Interviewer: The target is (R)-specific enoyl-CoA hydratase: MIPEEGEIRSYERTFTEEDIERFAELSGDSGRQHVERDAEGRLMAQGLLTATLPTKIGGEMNYIARTLDFEFLQPVYAGETITCETEMTRVSEESERTLLASEFVCTNEDGTEVLRGESDGLIPK

The starting nanobody, numbered sequentially along its chain, is: QLQLVESGGGLVQAGGSMRLSCAASRNSIFFNTGWHRQAPGKQRELVAKIYGKKITYADSVKGRFTISRDNTKNTVYLQMNSLKVEDTAVYYCAAFSILRRRDYWGQGTQVTVSS

The predicted pose of the binder on its target:
């Protein structure tokens, strides 16, 4: 279904050590912080793994992103639950597609922002 | 404009049950959603709040009221059991947008509990 301008969607996910491990294998992002625990025993999620929250919301609408702008504000560690809120800031209908702009924010359980950004793209008919 | 719409209010006898529903217009989904109520001459008070998987109840309704979310219908419910005359109030659905740092409120639905 085509979203309305001003529509807000939300999604949350708990990232596990297995998720981080699998994403390292899939993406090739095996930086030390993503494969070895730190001094507190924590494993850090890849920034793009966290970014799957807003892109999952887009995927539910068959959205094809043309631009994605991410600002990674705080680390995310295994075991944390992250909530994403996305607003559809512009919706412009064309004969064969809908143009869409959005803004989003992801927060941890304490309410701290870990990711912000925006996207432009389309939904084909 | 984005709006919250309550439904399910009305008249019920003490000891009875009632379920309220809340949905956002434009098919919107908020993870930070709750119910507040305001009795005549009193201040608006929190009844129940759901944020993701975390749930909070006012002491006066614990054990009698249950808040829940149906993600397939993008709807938040307040199930009210063992209703008392003291529960008579206008019930408001509220949501908080983290992105916009603002609250959205419904217009309210009257719940009247008669003895």
């Amino acid at each position: 279904m085509i979203p309305e301008e001003g529509e807000i969607r939300s999604y949350e996910r708990t990232f596990t050590e297995e998720d981080i491990e699998r994403f390292a294998e899939l993406s090739g992002d095996s930086g030390r912080q993503h494969v070895e625990r730190d001094a507190e025993g924590r494993l850090m999620a890849q920034g793009l793994l966290t970014a799957t929250l807003p892109t999952k919301i887009g995927g539910e609408m068959n959205y094809i992103a043309r631009t994605l702008d991410f600002e990674f504000l705080q680390p995310v560690y295994a075991g944390e639950t992250i909530t994403c809120e996305t607003e559809m800031t512009r919706v412009s209908e064309e004969s064969e597609r809908t143009l869409l702009a959005s803004e989003f924010v992801c927060t941890n359980e304490d309410g701290t922002e870990v990711l912000r950004g925006e996207s432009d793209g389309l939904i084909p008919k | 404009q984005l709006q919250l719409v309550e439904s399910g209010g009305g008249l019920v006898q003490a000891g009875g049950s009632m379920r309220l529903s809340c949905a956002a217009s434009r098919n919107s989904i908020f993870f930070n959603t709750g119910w507040h109520r305001q009795a005549p001459g009193k201040q608006r008070e929190l009844v129940a709040k759901i944020y993701g998987k975390k749930i909070t109840y006012a002491d006066s309704v614990k054990g009698r009221f249950t808040i829940s979310r149906d993600n397939t219908k993008n709807t938040v419910y307040l199930q009210m059991n063992s209703l008392k005359v003291e529960d008579t109030a206008v019930y408001y659905c509220a949501a908080f947008s983290i992105l916009r740092r603002r609250d959205y409120w419904g217009q309210g639905t009257q719940v009247t509990v008669s003895s």

Designer: All structures and outcomes here are computed predictions, not measurements.

Interviewer: The first round makes Ser28→Val in the binder's CDR1. What happens?

Designer: It is predicted to weaken binding greatly. Ser28 rests against target Ile8 and hydrogen-bonds to its backbone, whereas the valine variant has no reliable pose. Valine lacks a hydroxyl, so losing that bond is a likely cause. The start remains the working design.

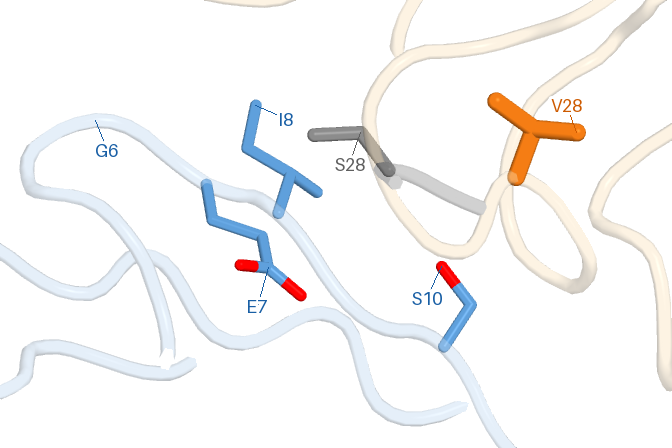
Ser28→Val laid onto the earlier pose near target Gly6, Glu7, Ile8 and Ser10, with the old side chain gray, the new one orange and target residues blue. These views use one predicted model apiece and draw its polar contacts as dashes; the text follows the consensus of the predictions, so the two can differ.

Interviewer: What about Ile29→His, next door?

Designer: Predicted binding strengthens, and this becomes the working design. Both residues use their backbone to bond with target Ile8 and Ser10, but histidine adds a side-chain hydrogen bond to Ser10, which probably explains the gain. Elsewhere, binder Leu2 now touches target Ile8, while binder Arg26 meets target Gly6 and loses its salt bridge to Glu4.

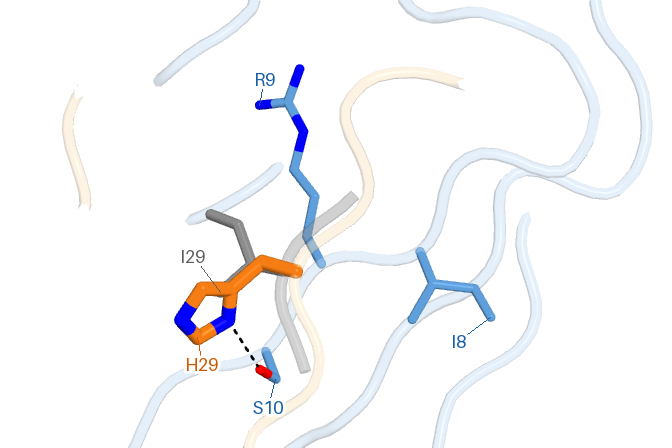
Ile29→His beside target Ile8, Arg9 and Ser10.

Interviewer: And Ile98→Arg, in CDR3?

Designer: That is predicted to weaken binding, so Ile98 stays. Arginine keeps the backbone hydrogen bond to target Glu85 and the contact with Thr107, but gives up Val105. Binder Leu2 also leaves target Ile8. Despite the acidic residues nearby, this spot seems to suit a compact hydrophobic side chain.

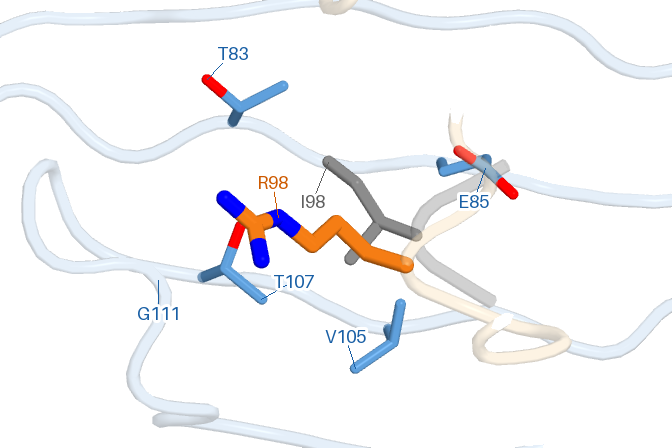
Ile98→Arg among target Thr83, Glu85, Val105 and Thr107.

Interviewer: How does Arg100→Ser fare in the same loop?

Designer: Modelled binding is far weaker, and the mutation is dropped. Arg100 forms salt bridges with target Glu87 and Glu103; with serine, the binder cannot be placed with confidence. A short, neutral side chain presumably can neither span those carboxylates nor balance their charge.

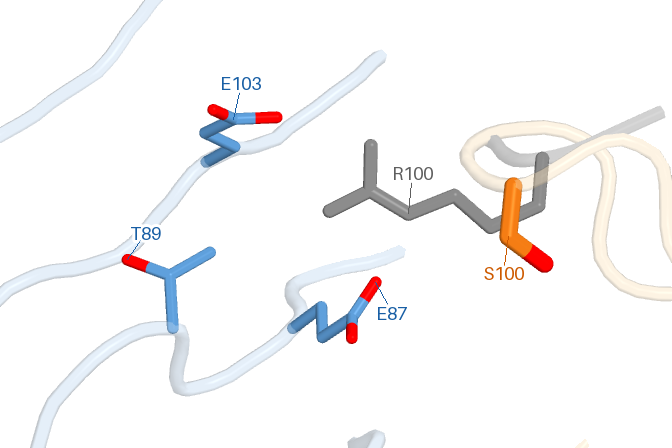
Arg100→Ser with target Glu87, Thr89 and Glu103.

Interviewer: Back in CDR1, what does Phe31→Ile do?

Designer: It is predicted to strengthen binding, and joins His29 in the working design. Either residue lies against target Glu12 and Thr83 and bonds to Ser10 through its own backbone. The gains come elsewhere: the backbone of binder Lys53 bonds to target Glu12, and binder Ile98 settles against target Thr83 and Glu85. The smaller side chain may let the neighbouring loops sit closer.

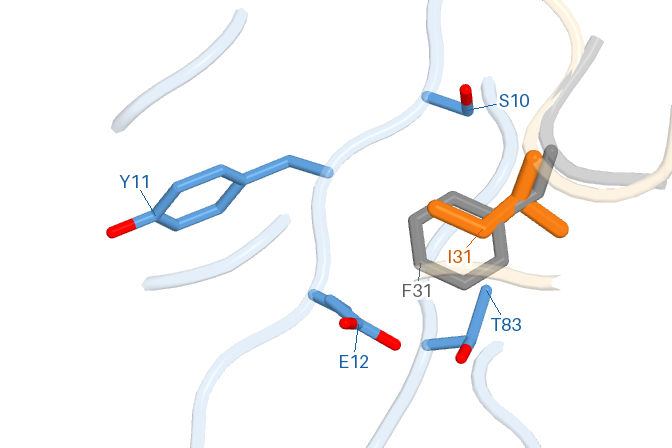
Phe31→Ile near target Ser10, Tyr11, Glu12 and Thr83.

Interviewer: What does Ser28→Val give on this new background?

Designer: Again, a large predicted weakening, so Ser28 stays. Serine still touches target Ile8 and bonds to its backbone, and valine again leaves the pose uncertain. The mutations at binder positions 29 and 31 apparently cannot make up for losing it.

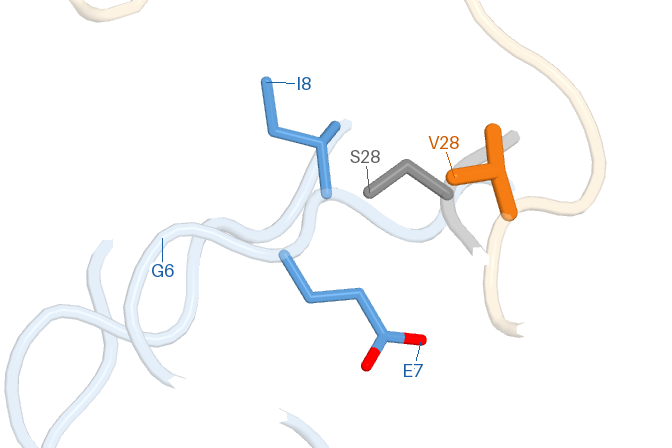
Ser28→Val beside target Gly6, Glu7 and Ile8.

Interviewer: The next round is Arg26→Ile, also in CDR1. What is the result?

Designer: Binding is expected to strengthen, so Ile26 is carried forward too. In the working design, arginine touches target Glu4 and Glu7 and bonds to the backbone of Glu5, but has no salt bridge. Isoleucine gives up that bond and lies along Glu4, Gly6 and Glu7, while binder Leu2 loses contact with target Ile8. A snug fit against this stretch may be worth more than a flexible positive charge.

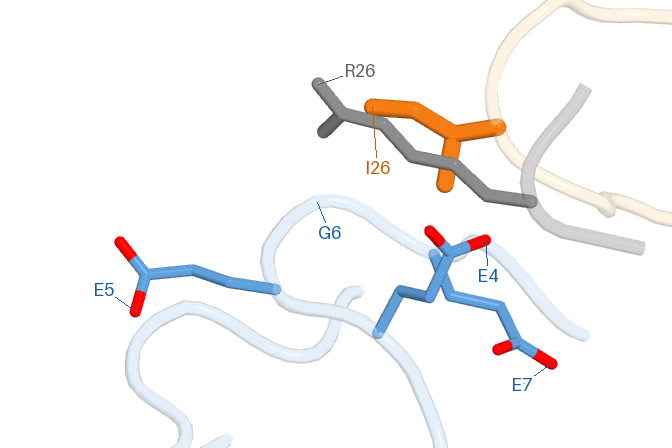
Arg26→Ile along target Glu4, Glu5, Gly6 and Glu7.

Interviewer: And Tyr104→Phe, in the binder's CDR3?

Designer: Predicted binding is about the same, and the working design keeps tyrosine. Tyr104 only grazes target Ile8, and phenylalanine makes no consistent contact. The hydroxyl seems to matter little at this edge of the interface.

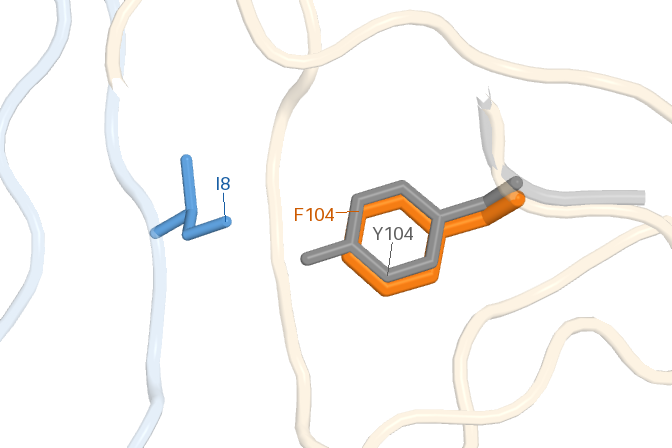
Tyr104→Phe near target Ile8.

Interviewer: What follows from His29→Leu?

Designer: Leucine is predicted to weaken binding and is not kept. The backbone bonds to target Ile8 and Ser10 survive, but the side-chain bond to Ser10 goes, and binder Ile98 loses target Thr83. This agrees with the earlier comparison with isoleucine, since neither aliphatic side chain can offer histidine's polar contact.

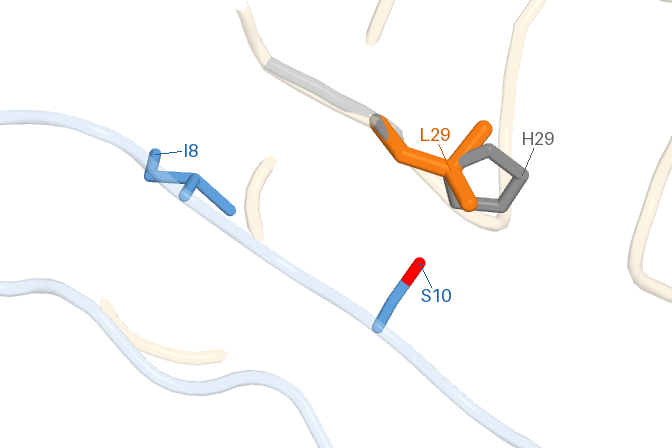
His29→Leu beside target Ile8 and Ser10.

Interviewer: How about Leu99→Val in CDR3?

Designer: Binding weakens in the prediction, so Leu99 stays. Leucine lies across target Glu85, Glu87, Glu103, Phe104 and Val105, with its backbone bonded to Glu85. Valine keeps all of this and even touches Ile8. However, binder Arg100 loses its salt bridge to target Glu103 while leaning onto Glu87, and binder Arg101 comes near the similarly charged target Arg116. Binder Ile31 also loses its bond to target Ser10. The cost seems to lie in how valine repositions other residues.

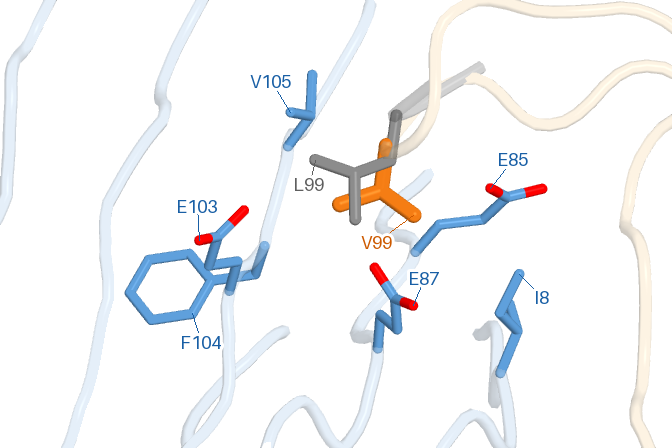
Leu99→Val among target Ile8, Glu85, Glu87, Glu103, Phe104 and Val105.

Interviewer: Moving to CDR2, what does Gly52→Glu do?

Designer: It is predicted to weaken binding, and glycine is retained. Gly52 just brushes target Glu12, and glutamate finds no stable partner. The contacts do not explain the loss, though adding negative charge near an acidic surface could contribute.

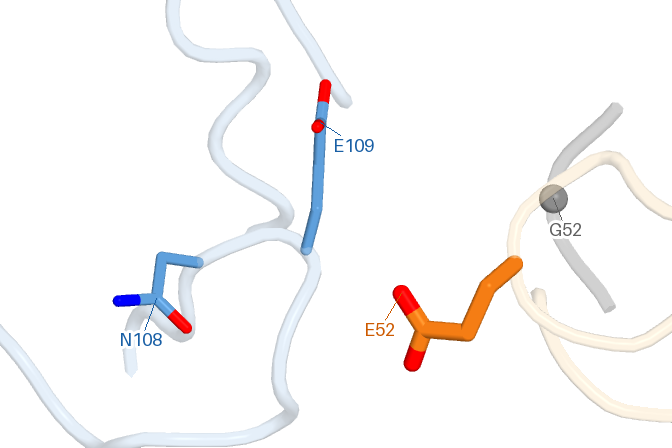
Gly52→Glu near target Asn108 and Glu109, with the old binder laid onto the new pose.

Interviewer: And Ile26→Asp?

Designer: Predicted binding falls sharply, so Ile26 remains. Isoleucine's fit along target Glu4, Gly6 and Glu7 gives way to a carboxylate close to Glu4. Binder His29 gains packing against target Ser10, but binder Ile98 loses its packing against target Glu85. Charge repulsion on top of lost packing is the likely explanation.

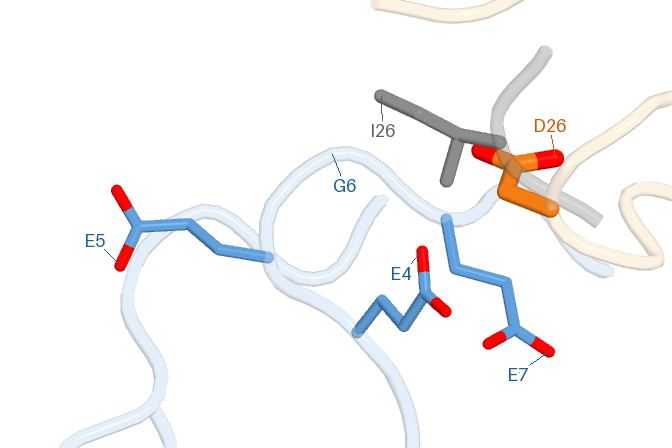
Ile26→Asp along target Glu4, Glu5, Gly6 and Glu7.

Interviewer: What happens with Tyr51→Arg in CDR2?

Designer: Weaker binding is predicted, and the working design is unchanged. Tyrosine skims target Thr83 and Thr107, while arginine holds no lasting contact. Such faint contacts leave the cause unclear, but a positive charge does not automatically help against this acidic target.

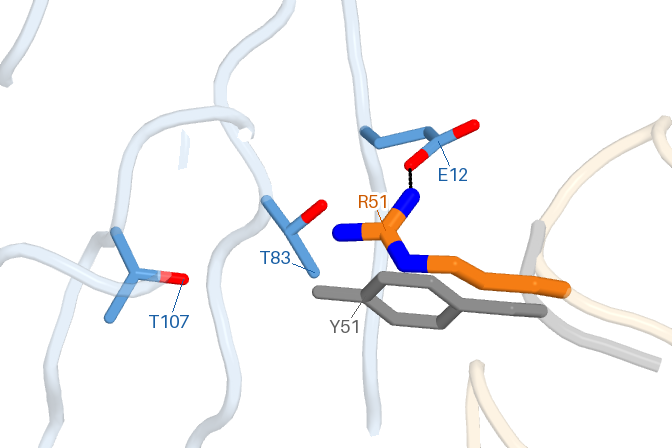
Tyr51→Arg near target Glu12, Thr83 and Thr107.

Interviewer: The following round makes Leu99→Asn. How does it compare?

Designer: It is predicted to weaken binding severely and is set aside. Leucine's broad contact shrinks to target Glu103, and asparagine makes hydrogen bonds with Glu103, Arg116 and the backbone of Gly117. The whole pose shifts: binder Ser28 and His29 lose their bonds to target Ile8, binder Asn27 pairs with it instead, and binder Leu2 pairs with target Glu5. This suggests that leucine's hydrophobic bulk helps hold even CDR1 in register.

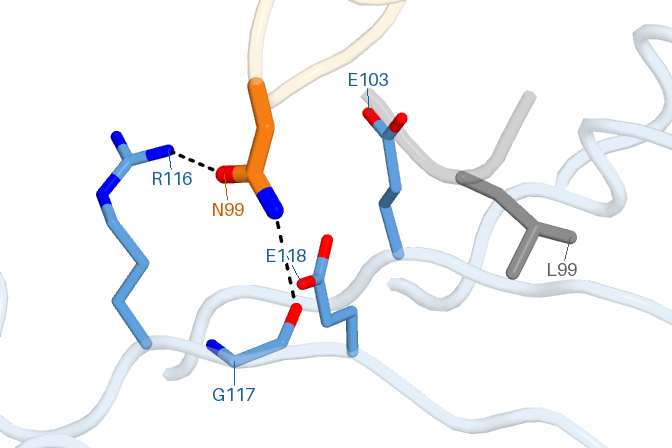
Leu99→Asn near target Glu103, Arg116, Gly117 and Glu118, with the old binder laid onto the new pose.

Interviewer: What about His29→Glu?

Designer: Computed binding weakens, so histidine stays. Glutamate pairs its backbone with target Ile8 and Ser10 and touches Arg9, though without forming a salt bridge. Like isoleucine and leucine, it lacks the side-chain bond to Ser10, so polarity alone appears insufficient.

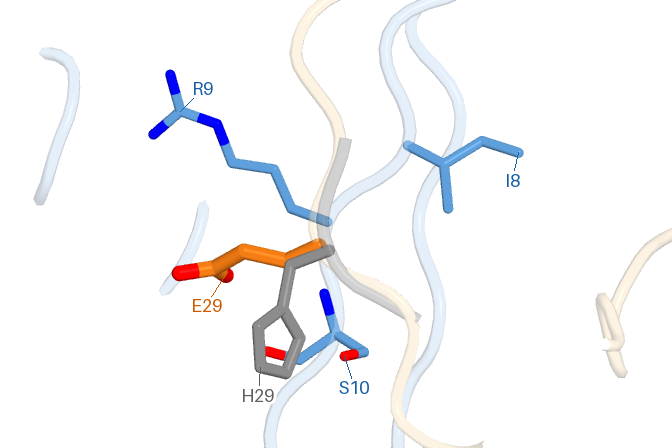
His29→Glu beside target Ile8, Arg9 and Ser10.

Interviewer: And Arg100→Gln?

Designer: The mutation is predicted to weaken binding and is not adopted. The salt bridges to target Glu87 and Glu103 give way to a hydrogen bond with Glu87, and binder Ile98 loses target Thr107. Glutamine's reach may explain why the loss is milder than serine's on an earlier design, but both results point to a need for positive charge.

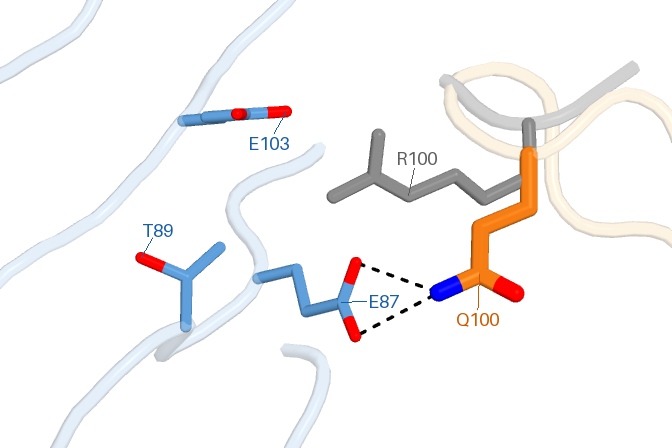
Arg100→Gln with target Glu87, Thr89 and Glu103.

Interviewer: What does Leu99→Ile give?

Designer: Isoleucine weakens predicted binding, so leucine is kept. It retains the backbone bond to target Glu85 and touches Glu87, Glu103, Phe104 and Val105, but no longer rests against Glu85. As with valine, binder Arg100 loses its bridge to target Glu103, and binder Arg101 approaches target Arg116. Both replacements branch right beside the backbone, which may disturb the loop.

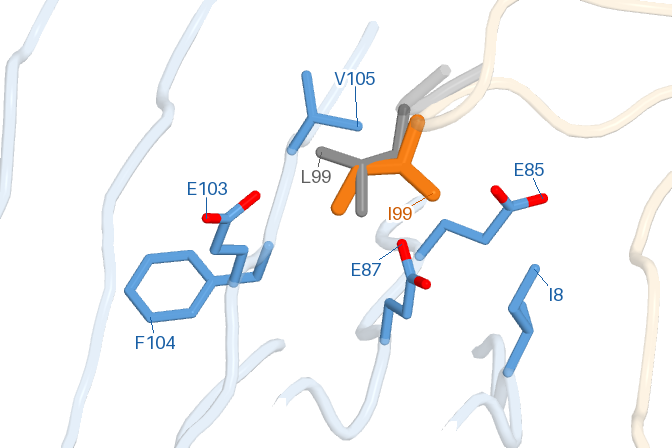
Leu99→Ile among target Ile8, Glu85, Glu87, Glu103, Phe104 and Val105.

Interviewer: Which design ranks highest overall?

Designer: The one carrying Arg26→Ile/Ile29→His/Phe31→Ile. It is predicted to bind far more strongly than the start, with moderate confidence in the modelled interface. Its sequence is: QLQLVESGGGLVQAGGSMRLSCAASINSHFINTGWHRQAPGKQRELVAKIYGKKITYADSVKGRFTISRDNTKNTVYLQMNSLKVEDTAVYYCAAFSILRRRDYWGQGTQVTVSS

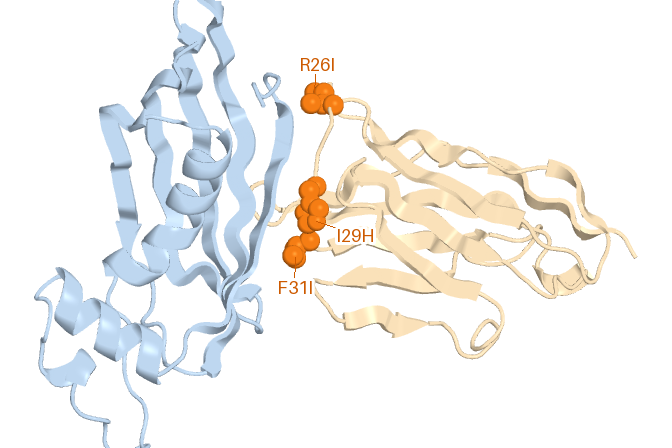
The whole final complex, with the target pale blue, the binder pale orange and the side chains of Arg26→Ile/Ile29→His/Phe31→Ile as orange spheres.

Interviewer: So what does this target want from a binder?

Designer: The predictions favor an interface carried by CDR1 and CDR3. CDR1 runs along the target strand containing Ile8 and Ser10, with a small hydroxyl side chain at binder position 28 and a hydrogen-bonding histidine at 29. On either side, isoleucine is favored over arginine at 26 and over phenylalanine at 31.

In CDR3, they favor hydrophobic Ile98 and Leu99 over the patch around target Val105, followed by binder Arg100 reaching target Glu87 and Glu103. Binder Phe30, Ser97 and Arg101 also contact the target, although no round varies them.

On the binder, the predictions argue against valine at 28, a negative charge at 26, aliphatic or acidic residues at 29, arginine at 98, beta-branched or polar residues at 99, and neutral residues at 100. The charges tried at 51 and 52 are also disfavored. Even on this acidic surface, charge seems to help only where it meets a well-placed partner.